# Designing a minibinder for adenylate kinase

The target is adenylate kinase from Amoebophilaceae.

Target sequence: MANIVLLGPPGAGKGTQSERIVSQYNLTPIVPGNLMREHINQDTSVGRLLSNYINEGMLAPHKVVMDLVEEQVKAQKHGFKFLFDGFPRAIAQAISLDELLPKHGHQLDAVIFLDVPDEIVKERIRDRAKVSGRVDDQSDEKIATRLEIYHSETLPVVDYYEKQNKLYRVEGMGPVEDVFERIIQVINPLYHK

Starting binder sequence: MPTREEARSVIMQVIKVVFDNGEESTPLGVKIFQAMVAIVMSGGKSTEAYEEAKELLEEWRNQ

Predicted starting complex, target first:
Amino acid sequence: MANIVLLGPPGAGKGTQSERIVSQYNLTPIVPGNLMREHINQDTSVGRLLSNYINEGMLAPHKVVMDLVEEQVKAQKHGFKFLFDGFPRAIAQAISLDELLPKHGHQLDAVIFLDVPDEIVKERIRDRAKVSGRVDDQSDEKIATRLEIYHSETLPVVDYYEKQNKLYRVEGMGPVEDVFERIIQVINPLYHK
Amino acid sequence: MPTREEARSVIMQVIKVVFDNGEESTPLGVKIFQAMVAIVMSGGKSTEAYEEAKELLEEWRNQ
């Protein structure tokens, strides 16, 4: 099995593909939002987590993300492999992940980037606003701002992993099943040969 | 004072913005996260933190 990062723009169907990858390859998902929600649901655990940052005067959500990820990696036995979804989101996090994984007997094997043209990303942002209730996603100016933030934050991470020869671009266009089949074609060779 | 359910709803919205939508490093995202922390550390009882988080979430939706 392989440790995998899944990257993609907003509206790329990343969450649906993550669930399929996890199920197909029996991976442990690492999704920072879900980890934080788990802590919130366990009242005593969230107080302990947040108290460390308050006491040190370091109340920064990116630091919390790094600690949540490391907590999960440490908790798993050495034979388990991970799917990272929603992380890393910035170059500093990508560098930190490269330092974190070897400390715990892991390595990052592949980064799968769901590649969707900007015009399609804009359409998918609009469609998700109708479902999610985020009204500002329907404004052309605000959608362009969302896309610009994505380019400024996520694409440097893509370049970072591409320079390491770990990046695999997957066309994110088409039905969910077709996209998943392309992902399978990337992942299967990683541990069969 | 918010109900327990109202406080948890706002906390879950903050998690969606900050962690799911990747606002952990933006100035507004940091403020939203800090308001959530105040709600959590009050046991969900701080009206001030609850109202601040709602205002900041609305600001995020409207940018």

None of these binders has been made or assayed, so every structure and every effect on binding is a prediction.

## The first helix and the loop that follows it

What happens when the starting binder takes I to V at position 15, in its first helix, and E to Y at position 24, in the following loop?

Predicted binding is improved, and both substitutions are carried forward. The smaller V15 still rests on target G33, M36 and R37. Y24 keeps the glutamate's contact with target P61 and its hydrogen bond to Q93, while trading H62 for V65 and R89. The ring may fill this site more fully, but either substitution could account for the gain.

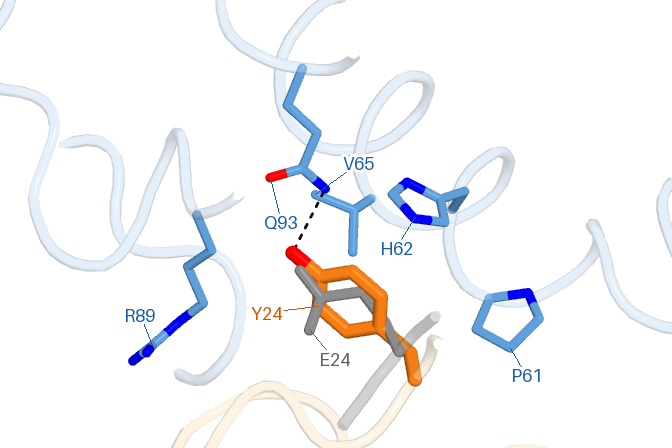
E to Y at position 24, with the old side chain in gray, the new one in orange, and target P61, H62, V65, R89 and Q93 in blue. Throughout, dashed lines are the polar contacts of just the one model drawn; the text counts only contacts that most of the models share.

How does this design respond to V to I at position 15 with F to L at position 19, a turn further along?

Predicted affinity falls, so V15 and F19 stay. Isoleucine touches the same target residues as valine. F19 lies against target M36, V64 and V65, whereas leucine meets G33 and M36 and misses both valines. It probably lacks the reach to span this hydrophobic patch.

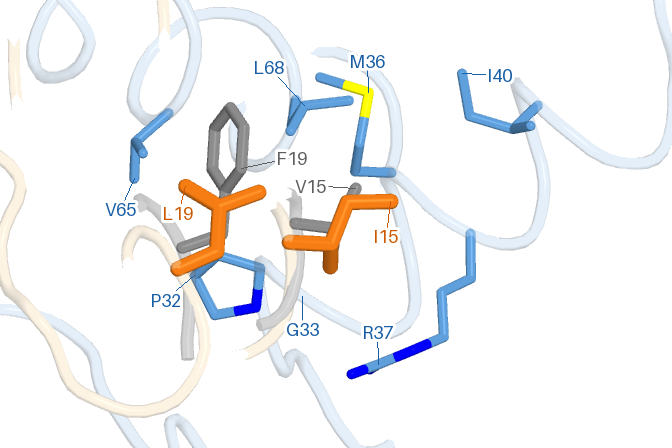
F to L at position 19 and V to I at position 15, near target G33, M36, R37 and V65.

What comes of D to G at position 20, in the first helix, with N to L at position 62, in the third?

The predicted loss is large, and the variant is dropped. It has no reliable placement on the target, so only the old contacts offer clues. Binder D20 forms a salt bridge with target R37 and a backbone hydrogen bond to R89, while N62 has no consistent partner. Glycine removes the charge and tends to destabilize helices, making it the likelier cause.

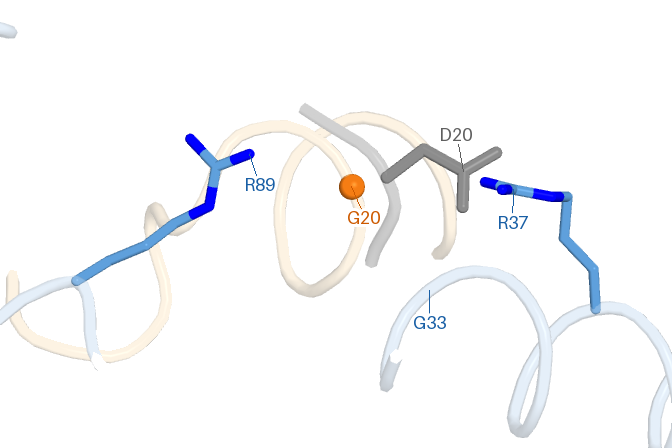
D to G at position 20, beside target G33, R37 and R89.

## Contacts across the three helices

What is the effect of N to E at position 21, late in the first helix, with V to I at position 40, in the second?

Predicted affinity rises, and this variant becomes the best design so far. Where N21 only grazes target R89 and R128, E21 forms a salt bridge with R128. Binder I40 meets target V46 and L50 as valine does, with a little more hydrophobic bulk. Binder Q34 also gains a hydrogen bond to the backbone of target L59. The charge pair is a plausible contributor, though it is not tested alone.

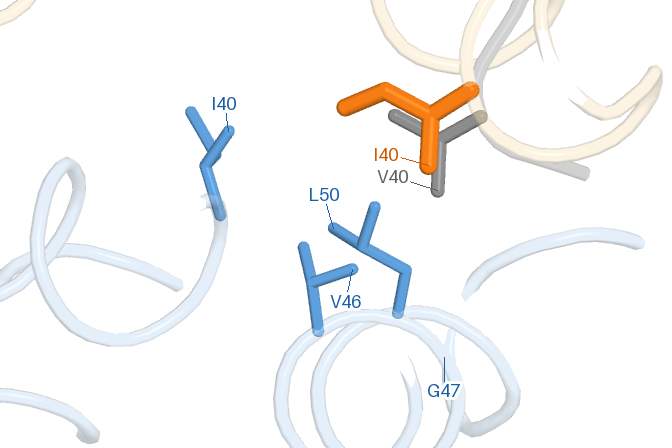
V to I at binder position 40, facing target I40, V46, G47 and L50.

How does R to Q at position 8, in the first helix, fare alongside I to Y at position 40?

The pair is predicted to impair binding and is not kept. Q8 preserves the arginine's hydrogen bond to target N41. Y40 still touches target V46 and L50 and adds a hydrogen bond to D43. These contacts do not explain the decline.

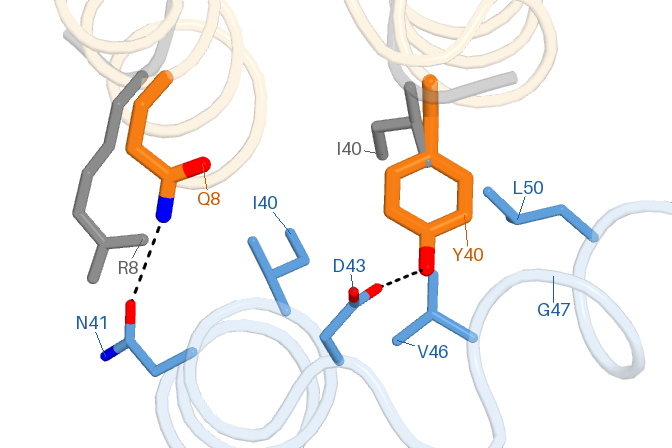
I to Y at position 40 and R to Q at position 8, with target N41, D43, V46 and L50.

What if R to Q at position 8 comes instead with M to R at position 36, in the second helix?

Predicted binding is sharply reduced, with no dependable bound arrangement, and the variant is set aside. Binder M36 only brushes the target's own M36, but arginine there could bring a charge into nonpolar surroundings or disturb the binder's fold. Since Q8 still permits a modelled complex in the previous variant, suspicion falls mainly on R36.

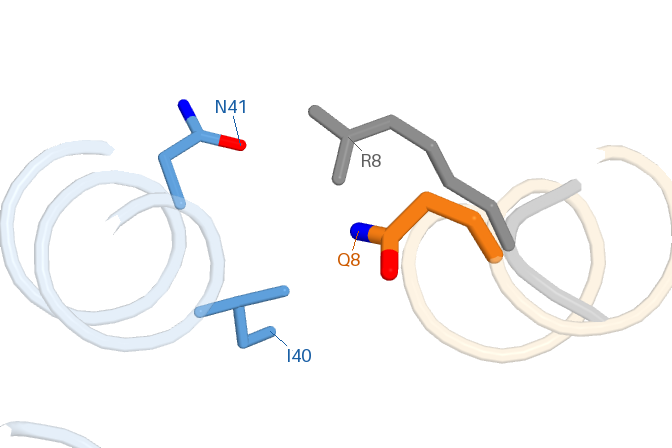
R to Q at position 8, laid onto the earlier design's pose near target I40 and N41.

Which way does the design move with M to I at position 12, in the first helix, and R to L at position 61, in the third?

The modelled interface deteriorates, so neither is retained. M12 lies across target R37 and I40, while the shorter, branched isoleucine scarcely reaches R37. Leucine likewise loosens the contact that binder R61 makes with target R134, and binder W60 loses its backbone hydrogen bond to that residue. Both positions may need long, flexible side chains.

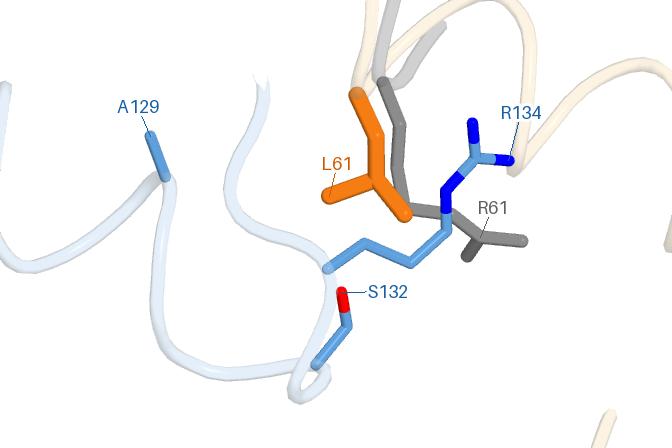
R to L at position 61, next to target A129, S132 and R134.

What follows from D to G at position 20 combined with F to M at position 33, in the second helix?

Predicted affinity falls steeply, and the variant, whose position on the target is uncertain, is discarded. Glycine again removes the partner of target R37. Methionine replaces a rigid ring that sits against target L59, P61 and V64. Either change could be costly.

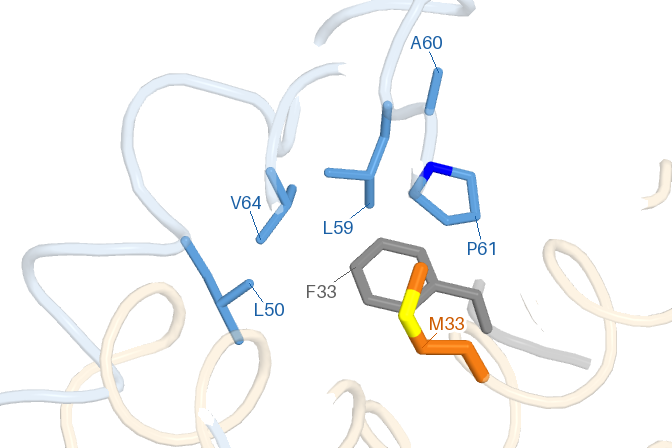
F to M at position 33, superimposed on the earlier design's pose with target L50, L59, A60, P61 and V64.

## The loop and its flanking helices

What does I to R at position 11, in the first helix, do together with Y to M at position 24?

The result is a large predicted loss, and the best design so far stands. R11 still touches target I40, but brings a charge to a hydrophobic contact. M24 keeps target P61 and V65 and picks up H62, while giving up R89 and Q93. Methionine may suit the nonpolar part of this site and leave its polar part unserved.

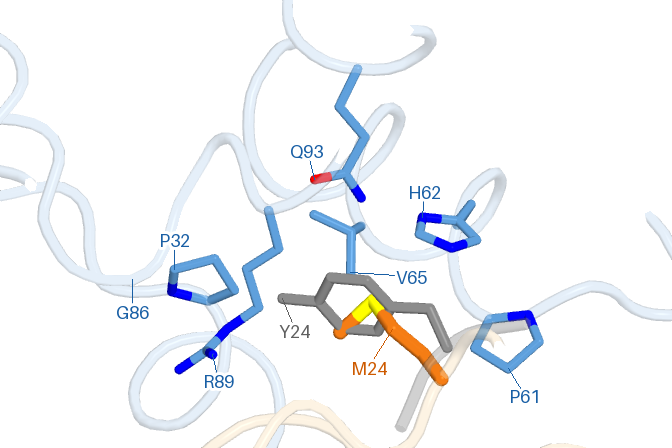
Y to M at position 24, among target P61, H62, V65, R89 and Q93.

And what of K to A at position 16, in the first helix, with Y to E at position 24?

Predicted binding is essentially unchanged, so K16 and Y24 remain. K16 has no lasting contact, and alanine only skims target R37. E24 touches target P61, H62 and V65, makes a backbone hydrogen bond with H62, pairs with the charge of R89 and hydrogen bonds to Q93. These polar contacts seem to make up for the missing ring.

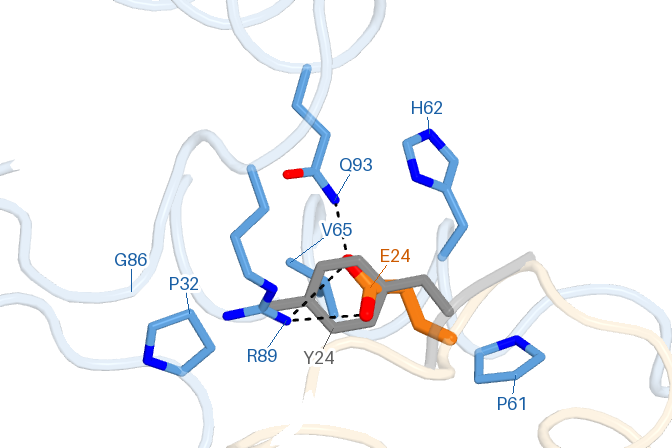
Y to E at position 24, with target P61, H62, V65, R89 and Q93.

How do F to Y at position 19 and Y to A at position 24 affect the complex?

They are predicted to impair binding severely and are not adopted. Alanine holds only target P61, losing V65, R89 and Q93. Y19 gains a hydrogen bond to the backbone of target P61 but leaves P32 and V64. Both the emptied loop site and a hydroxyl in a hydrophobic patch could contribute.

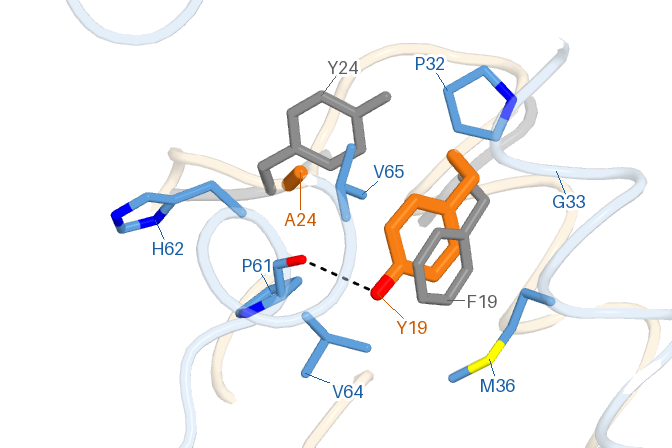
F to Y at position 19 and Y to A at position 24, near target P32, M36, P61, V64 and V65.

Where does V to I at position 15 lead when joined by V to P at position 30, in the second helix?

Predicted binding is reduced, and both valines stay. I15 still meets target G33, M36 and R37, and P30 still meets P61. The losses lie elsewhere: binder V37 leaves target I54, and binder Q34 and W60 lose their hydrogen bonds to target L59 and R134. Extra bulk or proline's constrained backbone may shift how the binder sits.

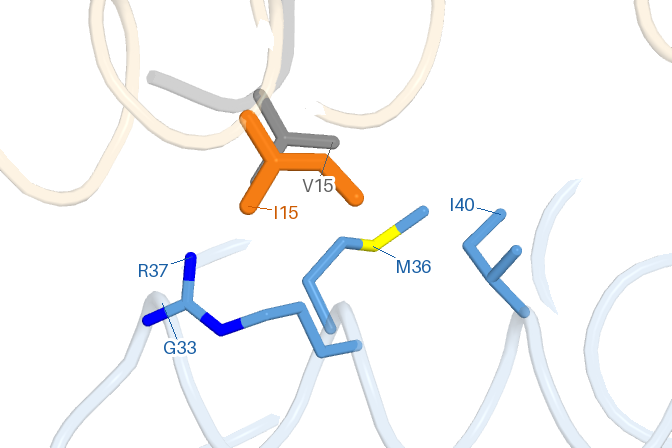
V to I at position 15, against target G33, M36, R37 and I40.

What results from S to L at position 25, in the loop, and Q to E at position 34, in the second helix?

There is a predicted gain, and both substitutions enter the best design so far. Serine has no regular partner, whereas leucine settles against target R89 and A90, probably using the nonpolar stretch of the arginine. E34 gives up the glutamine's hydrogen bond to target L59. Elsewhere, binder E23 gains a salt bridge with target R134, and binder W60 meets target S132. The contacts point toward leucine without separating the two effects.

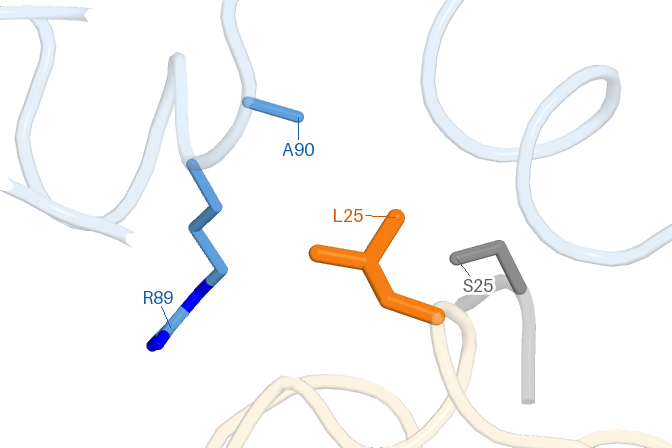
S to L at position 25, beside target R89 and A90.

How does that design take Y to V at position 24 with R to Y at position 61?

Its predicted affinity falls, and the variant is left behind. Valine reaches target P61 and H62 but no longer V65, R89 or Q93. Binder R61 lies along target G133 and R134 and shares a backbone hydrogen bond with V135, all of which tyrosine exchanges for contact with S132. The loss could arise at either site.

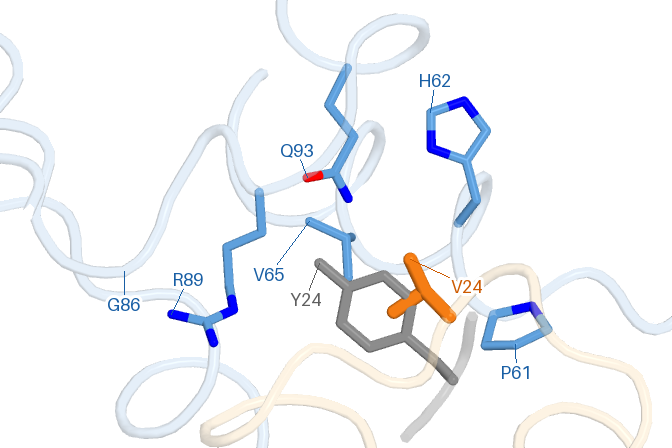
Y to V at position 24, shown with target P61, H62, V65, R89 and Q93.

## Around the target's arginines

What happens with E to A at position 21 and Y to H at position 24?

Predicted binding is greatly reduced, and the variant is rejected with no trustworthy model of its complex. Alanine cannot form the salt bridge with target R128. Histidine is shorter than tyrosine and may be unable to cover target P61, V65 and R89 while also bonding to Q93.

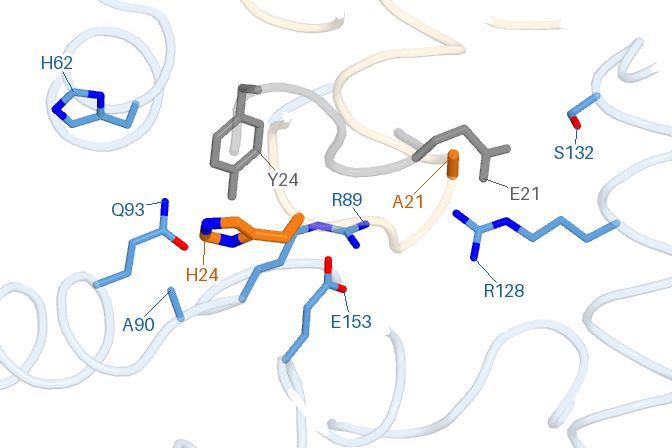
Y to H at position 24 and E to A at position 21, placed on the earlier design's pose near target H62, R89, Q93 and R128.

What is the outcome of V to W at position 15 with F to M at position 33?

A large predicted loss rules the pair out, and no clear binding mode emerges. V15 sits close against the target helix bearing G33, M36 and R37, where tryptophan probably has too little room. Methionine again removes the ring from target L59, P61 and V64, so the blame cannot be divided.

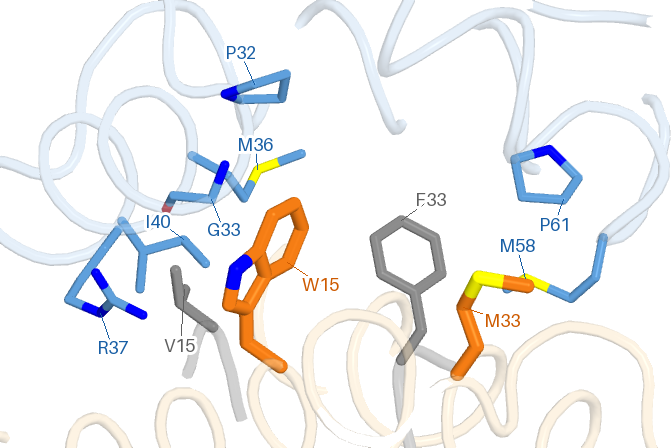
V to W at position 15 and F to M at position 33, with target G33, M36, R37 and P61.

How does the first helix respond to K to R at position 16 and D to L at position 20?

Predicted affinity drops heavily, the binder cannot be placed with confidence, and neither substitution is kept. K16 makes only glancing contact with target V131, and arginine preserves its charge. Leucine suits a helix but cannot pair with target R37, which suggests that the earlier glycine variants suffer from more than backbone flexibility.

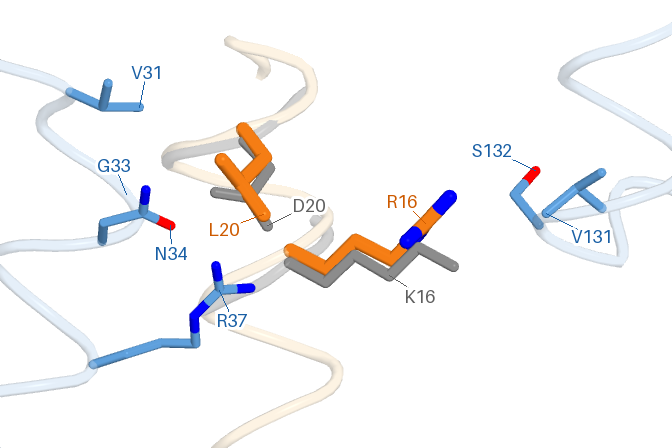
D to L at position 20 and K to R at position 16, near target G33, N34, R37 and V131.

What about V to I at position 15 together with Y to F at position 24?

The modelled interface deteriorates markedly, so V15 and Y24 stay. I15 keeps the valine's partners. F24 touches target V65, R89 and Q93, but loses P61, H62 and the hydrogen bond to Q93. Its neighbors loosen too: binder E23 parts from target R134, and binder L25 from target R89. The tyrosine hydroxyl may help position the loop, although I15 also appears in other losing variants.

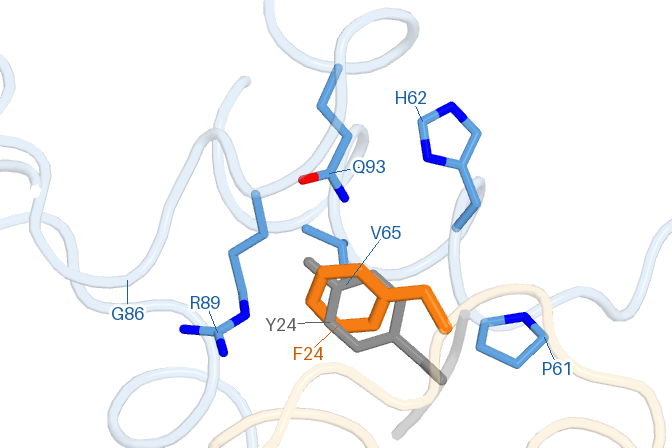
Y to F at position 24, surrounded by target P61, H62, V65, R89 and Q93.

## The whole interface

The best design overall carries I to V at position 15, N to E at 21, E to Y at 24, S to L at 25, Q to E at 34 and V to I at 40. Its predicted binding is greatly improved over the start, and its interface is modelled with confidence.

Its sequence: MPTREEARSVIMQVVKVVFDEGEYLTPLGVKIFEAMVAIIMSGGKSTEAYEEAKELLEEWRNQ

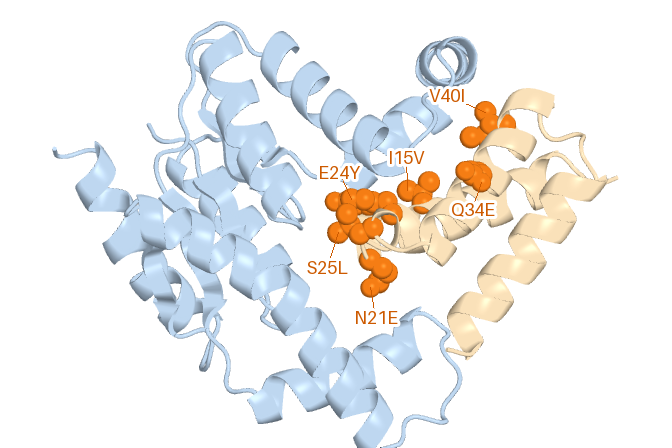
The final complex, with the target in pale blue, the binder in pale orange and the side chains that differ from the start as orange spheres.

The predictions favor a closely fitted hydrophobic face, though each preference is inferred from paired substitutions. Binder position 15 suits a small valine against target G33, M36 and R37. Phenylalanines at 19 and 33 cover the patch formed by target M36, L59, P61, V64 and V65, and an aliphatic residue at 40 meets target V46 and L50. Long side chains at 12 and 61 appear useful for reaching target I40 and R134, respectively.

Around that face, the models favor acidic residues at binder positions 20, 21 and 23, opposite target R37, R128 and R134. Position 24 does best with tyrosine or glutamate, each able to lie against target P61 while offering a polar group to Q93. Leucine at 25 adds contact with target R89 and A90.

The predictions argue against removing the acids at binder positions 20 and 21, enlarging 15, replacing either phenylalanine, or putting a nonpolar residue or histidine at 24. They also caution against arginine at the hydrophobic positions 11 and 36.